User: The target is small ribosomal subunit protein uS10: MSDNQRIRIRLKAFDHRLIDRSTREIVETARRTGAIIRGPILLPTKIERYTVLISPNIDKDARDQYEIRTHKRLVDISEPTDKTVDALMKLDLAAGVDVQIELLNKKSGA

The starting nanobody, numbered sequentially, is: QVQLVESGGALVQPGGSLRLSCAASGFTLGGYITRWYRQAPGKEREWVAGMIFSSTLTSYEDSVKGRFTISRDDARNTVYLQMNSLKPEDTAVYYCNVLPSPKYWGQGTQVTVSS

Predicted starting complex, target first:
Amino acid sequence: MSDNQRIRIRLKAFDHRLIDRSTREIVETARRTGAIIRGPILLPTKIERYTVLISPNIDKDARDQYEIRTHKRLVDISEPTDKTVDALMKLDLAAGVDVQIELLNKKSGA
Amino acid sequence: QVQLVESGGALVQPGGSLRLSCAASGFTLGGYITRWYRQAPGKEREWVAGMIFSSTLTSYEDSVKGRFTISRDDARNTVYLQMNSLKPEDTAVYYCNVLPSPKYWGQGTQVTVSS
């Protein structure tokens, strides 16, 4: 792993408990390999709201508001080692967490 | 619809070579950790190899190091597993997946190494 590279990990999930558990596992895994961790950063939650009519004849004033919350986290790994990459490859995280990884060619500690 | 489709499995003799393909549709592989697993009859599915982006960020299970090479073609949105010096114990159904370990497994592709 090049000394001038950073790994940026973006997590998304509908369940805040799953994303926090997965984020913690990533951070602990990276720390065990000697990498320097920045974050986790809690990014703003995306909220999408939908209004659904229950029935036209049952309750005209009733609405069923339905919302989808997307929780987001950001973790930067500065100075990742070859062991860091190997450990990340073997992670088994809970289903329902979207993990995307970006390799940055910027200096560590930015 | 998000889909991963494995192909390239065949019957080969010990010492032979195969190249497996994993084509992704419905999403772009470029931001994900892409991995190969295999499952022999009566055994649990095991991790074989993984990559982040290009081949410079790869990792392999110890028993396949030096024999298997994972790579990708971003233009074709496809991940490859080049398998050389194949042994009978490599006989398995091979699956690709994307981190996290999702409940979505394709049908896989059968690799059989036998005389």

Advisor: All structures and binding effects here are predictions; none of these binders has been made or tested.

User: What does G31R/I33L/T58N/S59T do to the nanobody?

Advisor: G31 pairs backbones with target I101, I33 contacts target M89 and I101, T58 grazes M89, and S59 hydrogen-bonds target D86. Predicted affinity falls, so the starting design stays. R31 gains a salt bridge to target E102, but the backbone pairing and D86 bond disappear as the binder shifts, which may explain the loss.

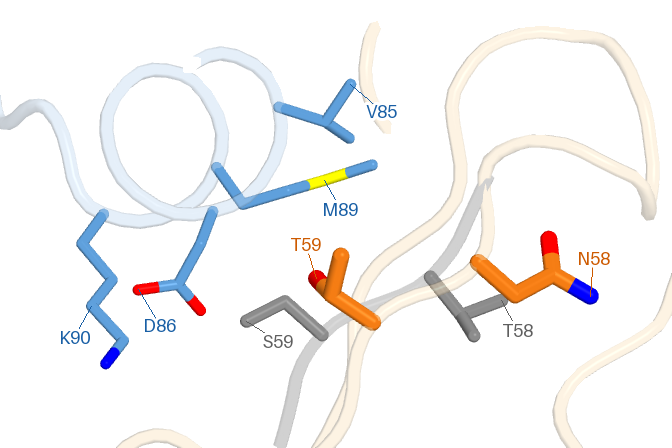
S59T and T58N near target D86 and M89, with old side chains gray, new ones orange and target residues blue. Only one of the repeated predictions is pictured each time, with dashes for its possible hydrogen bonds; the description keeps to bonds found in a majority of the models.

User: And G31S/R35W/S101D?

Advisor: Besides G31's pairing, R35 hydrogen-bonds target L91's backbone; S101 has no steady partner. The set is predicted to be very harmful and is dropped. No reliable pose emerges, though bulky tryptophan plausibly cannot replace arginine's bond.

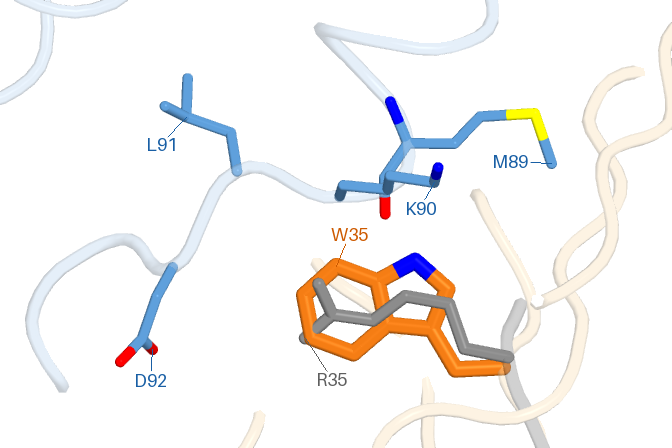
R35W near target K90 and L91.

User: What about G30R/G31N/P100G?

Advisor: G30 makes no lasting contact, G31 pairs with target I101, and P100 rests on target V97 and V99. The modelled interaction gets stronger, making this the best design so far. N31 keeps the pairing and adds target Q100, while binder L99 reaches target L93, perhaps helped by flexible G100.

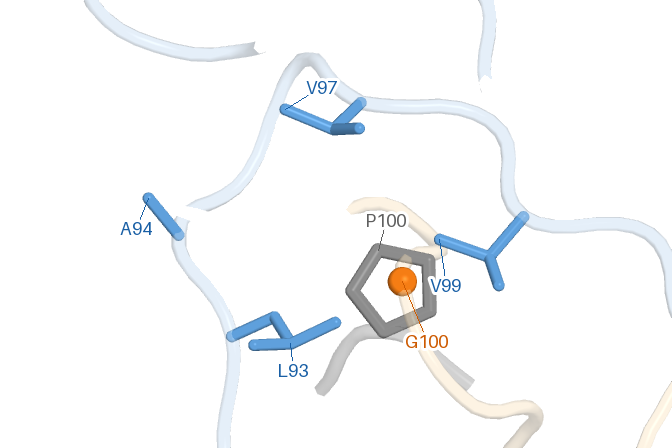
P100G near target V97 and V99.

User: How does S55G/S101R fare on that design?

Advisor: S55 brushes target L103, and S101 target A95 and V97. This is expected to be a weaker binder and is discarded. G55 loses its touch and R101 forms a salt bridge with target D98; these contacts leave the decline unexplained.

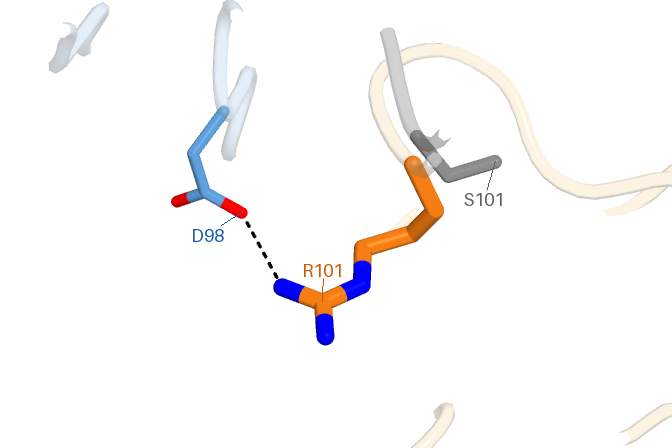
S101R with target D98.

User: What happens with I33V/R35P/T58H/K103R?

Advisor: I33 contacts target L88, M89 and I101, R35 bonds to the target's M89 and L91 backbone, T58 grazes M89, and K103 pairs with target D92. Predicted affinity falls sharply, and nothing is kept. The pose is uncertain, but proline cannot donate arginine's hydrogen bonds and may distort the binder's strand.

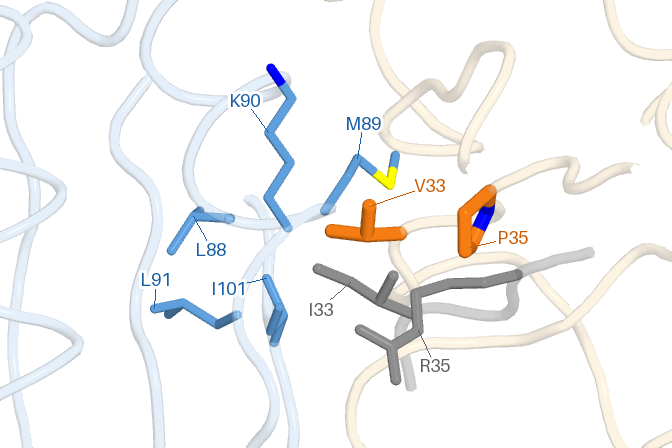
I33V and R35P near target M89, L91 and I101.

User: And I33L/T34L/F53V/S55G?

Advisor: I33 lies on that same hydrophobic patch, T34 and F53 lack steady contacts, and S55 skims target L103. Together they are predicted to be helpful, and all carry forward. L33 preserves the packing, and binder S54 gains a hydrogen bond to target L103's backbone, possibly because glycine lets CDR2 adjust.

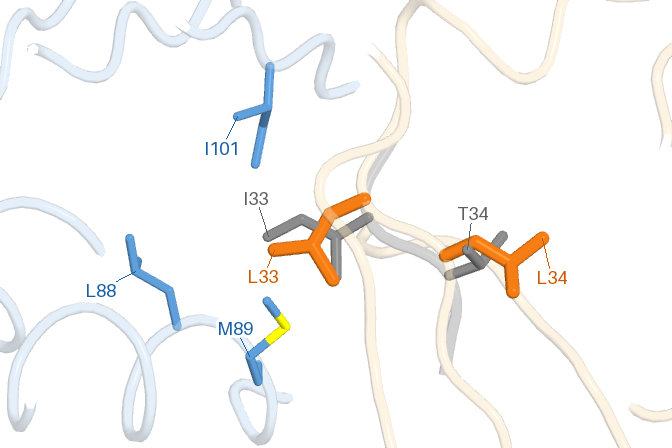
I33L and T34L near target L88, M89 and I101.

User: What does N31Q/M51L/G100M do?

Advisor: N31 engages target Q100 and I101, M51 grazes target M89, and G100 skims target V97 and V99. The modelled interaction gets much weaker, so the set is rejected. Q31 keeps its contacts, but binder Y32 loses its bond to target D98. Methionine may crowd the neighboring CDR3.

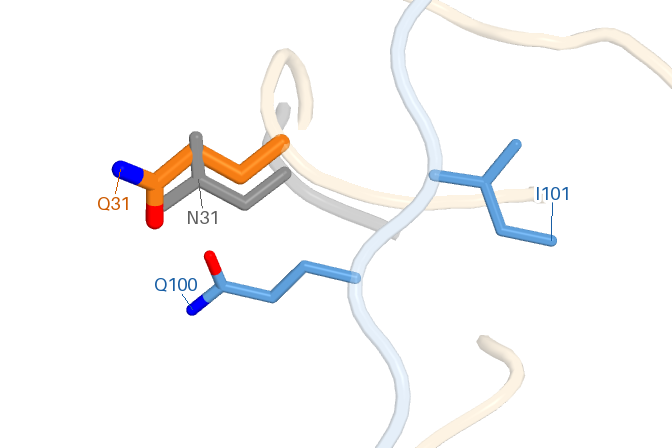
N31Q beside target Q100 and I101.

User: How about S101R/K103G?

Advisor: S101 now bonds to the target's G96 and V97 backbone, while K103 has no steady partner here. The pair is predicted to be harmless, but without a gain it is not adopted. R101's salt bridge to target D98 may offset the lost bonds.

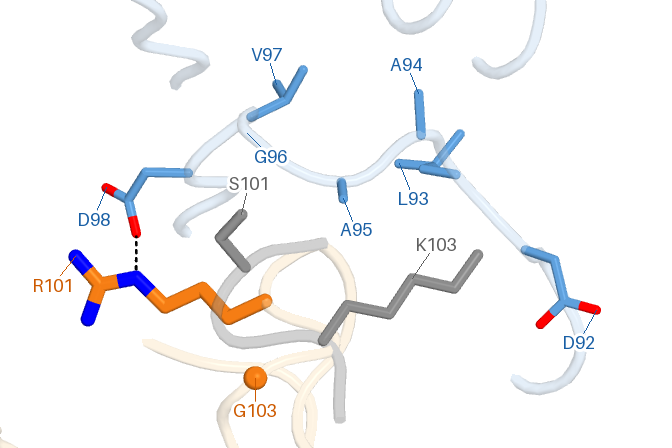
S101R and K103G near target D92 through D98.

User: And L33M/G55S/S101Y?

Advisor: L33 contacts target L88, M89 and I101, G55 brushes target L103, and S101 has those backbone bonds. Predicted affinity holds level, leaving the best design so far unchanged. M33 covers the same patch, and S55's packing on L103 may compensate for bonds lost at binder positions 54 and 101.

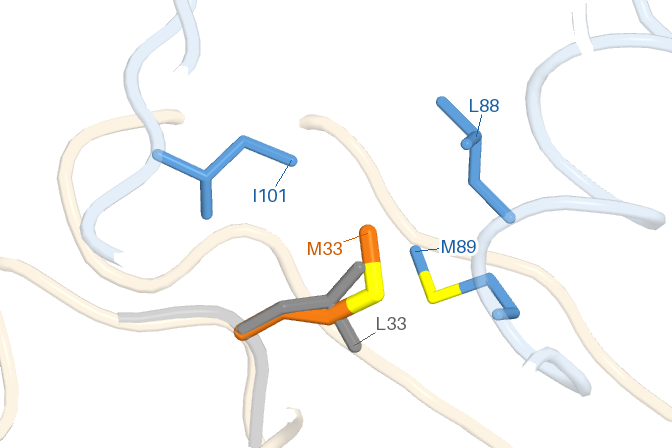
L33M against target L88, M89 and I101.

User: What comes of Y32R/R35H/S54G/L57Y?

Advisor: Y32 bonds to target D98 and Q100, R35 to target L91 and S54 to target L103; L57 contacts target M1, V85 and L103. A much weaker binder is expected, so none stays. New links to target D98, M89 and Q5 apparently cannot replace the aromatic packing at binder position 32 and the bonds to L91 and L103.

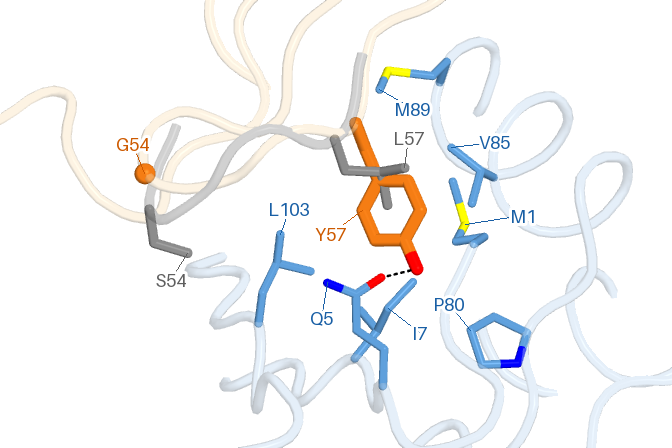
L57Y and S54G near target Q5, V85 and L103.

User: What about S54K/T56G?

Advisor: S54 bonds to target L103's backbone, and T56 only skims that residue. Predicted affinity rises, and this becomes the best design so far. G56 has no steady contact, but K54 pairs backbones with L103 and forms a salt bridge with target E102. Lysine's reach and charge probably suit this acidic neighbor.

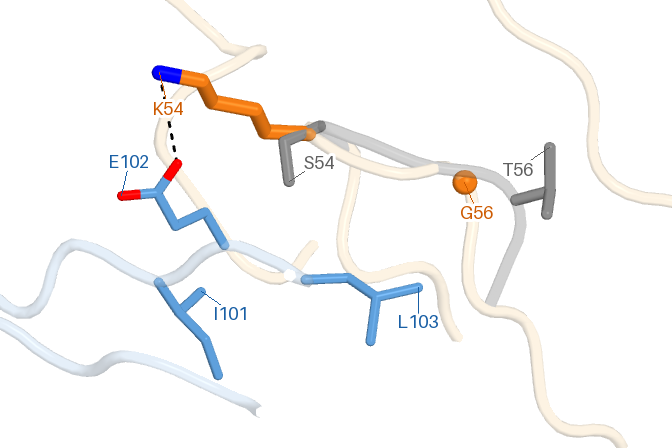
S54K and T56G near target E102 and L103.

User: And Y32E/G50I/S101R?

Advisor: Y32 lies along target D98 to Q100, G50 grazes target M89, and S101 bonds to target G96 and V97. This round is predicted to be very harmful and is set aside. With no trustworthy pose, causes are tentative: glutamate could repel D98, and isoleucine could crowd M89.

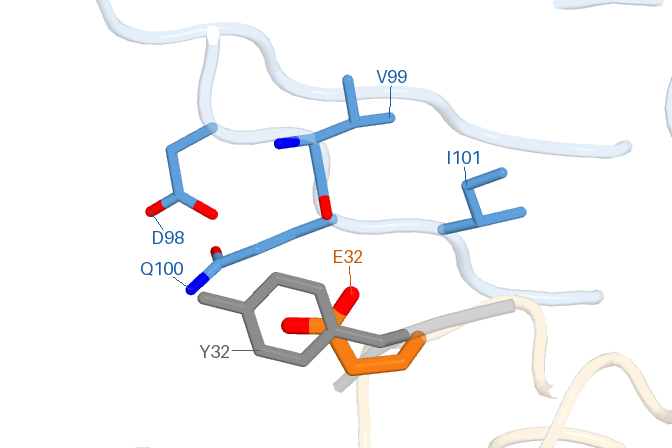
Y32E near target D98, V99 and Q100.

User: How does Y32P/L33I/K54R/S59T fare?

Advisor: Y32 bonds to target D98, L33 contacts target M89 and I101, K54 holds target E102 and L103, and S59 bonds to target D86. The modelled interaction gets far weaker; nothing carries over. I33 still packs, but the other three lose their polar links, a likely cause. Even positively charged R54 misses the salt bridge.

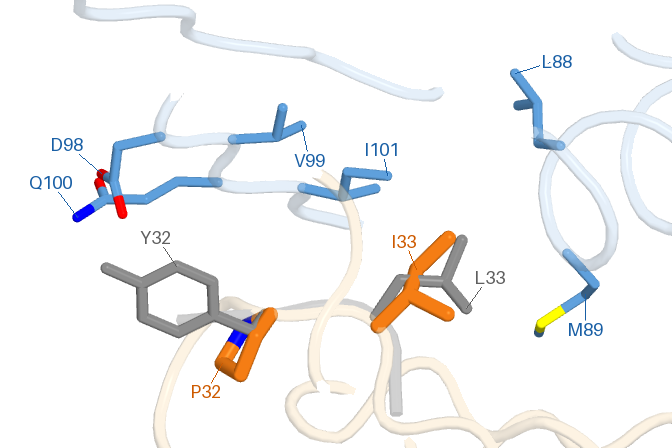
L33I and Y32P near target M89 and D98 through I101.

User: What does L33I/K54S/G100A/S101Y do?

Advisor: L33 and K54 have the contacts just described, G100 skims target V97 and V99, and S101 bonds to target G96 and V97. The result is expected to be a weaker binder and is dropped. A100 adds packing on target L93 and V99, seemingly too little to offset S54's lost hold on target E102 and L103.

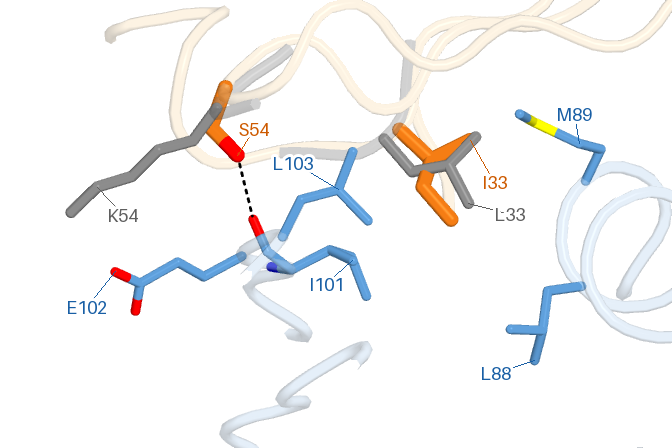
L33I and K54S near target M89, I101 and E102.

User: And Y32A/R35K/S59L/L99I?

Advisor: Y32 bonds to target D98, R35 to target M89 and L91, and S59 to target D86; L99 contacts target L91, L93 and V99. Predicted affinity falls steeply, so these are discarded. I99 retains its packing and K35 the L91 bond, but the D98, M89 and D86 bonds vanish. Losing those and tyrosine's broad surface probably contributes.

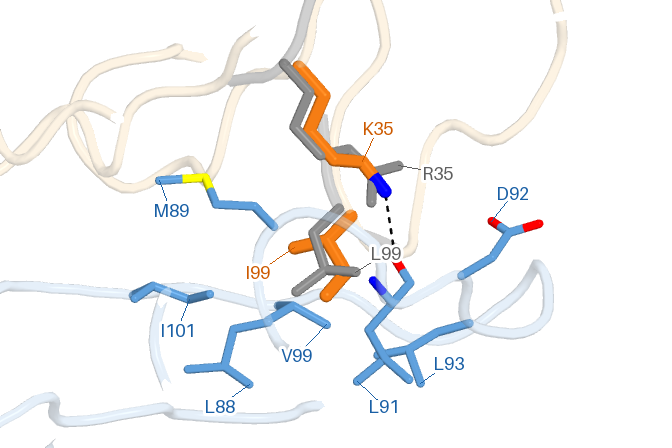
L99I and R35K near target M89, L91 and L93.

User: What about G50W/L99P?

Advisor: G50 lightly touches target M89, and L99 fills the target's L91, L93 and V99 patch. The pair is predicted to be severely harmful and is not kept. W50 contacts target V85 and M89, but the binder shifts and P99 leaves the patch. Tryptophan may be too bulky, and proline too short.

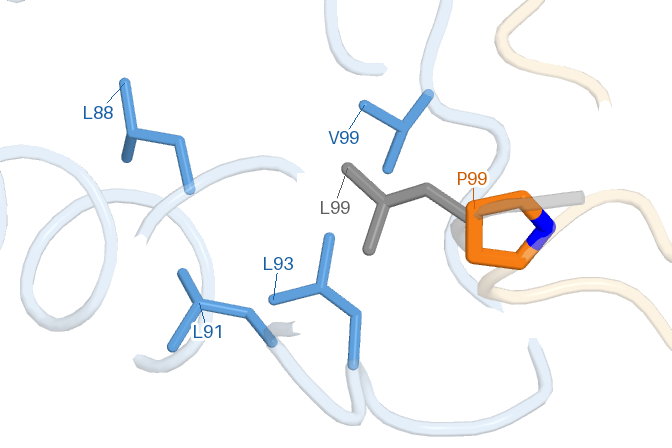
L99P near target L91, L93 and V99.

User: How about G50S/K54L/L57N/S101G?

Advisor: G50 grazes target M89, K54 holds target E102 and L103, L57 rests on target V85 and L103, and S101 bonds to target G96 and V97. The modelled interaction gets much weaker, and the set is rejected. S50 bonds to M89's backbone, but binder R35 and W47 stop packing there, suggesting crowding. L54 disengages, and N57 and G101 make only glancing contact.

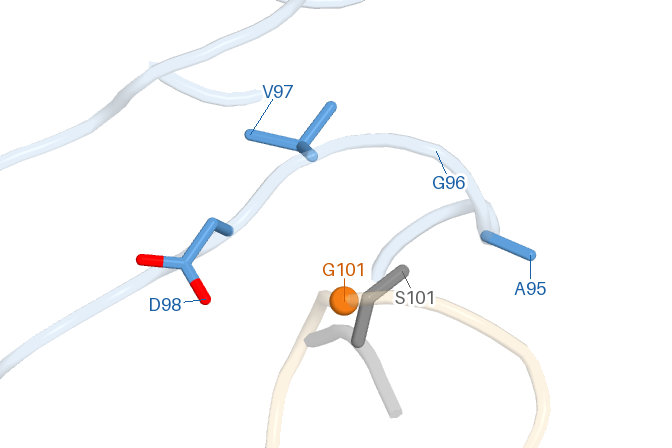
S101G beside target A95 through D98.

User: What happens with Y32N/L33F/M51N/S101Y?

Advisor: Y32 covers target D98 to Q100, L33 contacts target M89 and I101, M51 grazes M89, and S101 bonds to target G96 and V97. A far weaker binder is expected, so nothing changes. F33 still packs, but N32 and Y101 lose their bonds, and binder K54 its salt bridge. Bulky phenylalanine might be disturbing CDR2.

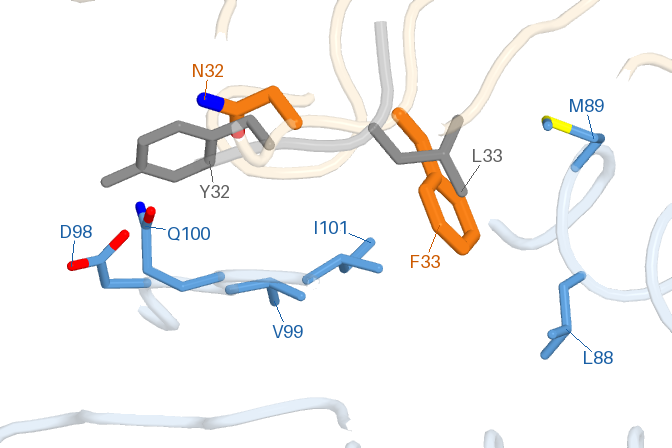
L33F and Y32N near target M89, Q100 and I101.

User: And G50Y/K54M/G55L/S59T?

Advisor: G50 skims target M89, K54 pairs with target E102, G55 brushes target L103, and S59 bonds to target D86. Predicted affinity falls heavily, and these are dropped. No dependable pose appears; crowding at the former glycines and the lost charge are plausible causes.

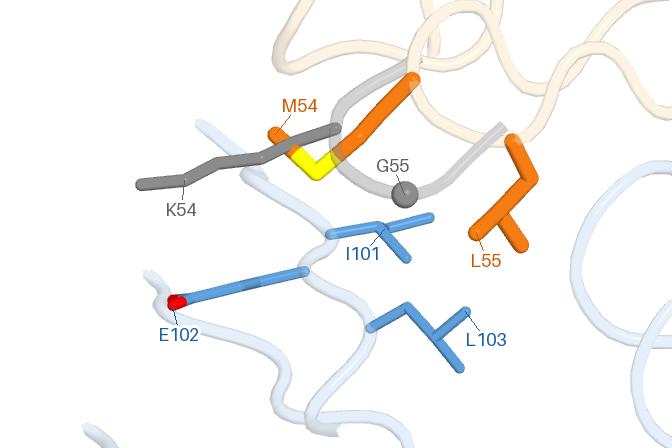
K54M and G55L near target E102 and L103.

User: Which design is best overall?

Advisor: The one combining G30R/G31N/P100G, I33L/T34L/F53V/S55G and S54K/T56G has a confidently modelled interface and is expected to be a much stronger binder than the start: QVQLVESGGALVQPGGSLRLSCAASGFTLRNYLLRWYRQAPGKEREWVAGMIVKGGLTSYEDSVKGRFTISRDDARNTVYLQMNSLKPEDTAVYYCNVLGSPKYWGQGTQVTVSS

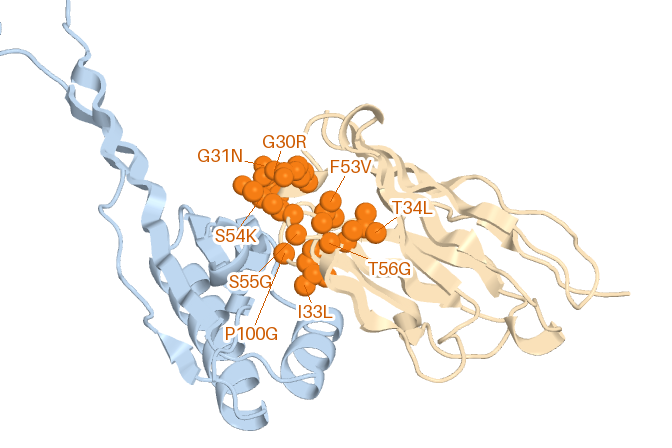
The final complex, with the target pale blue, the binder pale orange and changed side chains as orange spheres.

User: What does this target want from a binder?

Advisor: The predictions favor backbone pairing along the target's strand, with binder N31 meeting I101 and K54 meeting L103, plus lysine's salt bridge to target E102. They favor aliphatic side chains at binder positions 33, 57 and 99, covering target M89 and I101, V85 and L103, and L91, L93 and V99, respectively, with binder W47 against target M89 and K90. Aromatic Y32 bonds to target D98, long R35 reaches the target's M89 and L91 backbone, and small S59 bonds to target D86. Binder position 101 appears more tolerant.

They disfavor replacing binder Y32, R35, K54 or S59, enlarging G50 or G100, and trading established bonds or packing for a new salt bridge. Because replacements always came in groups, each individual preference remains an inference.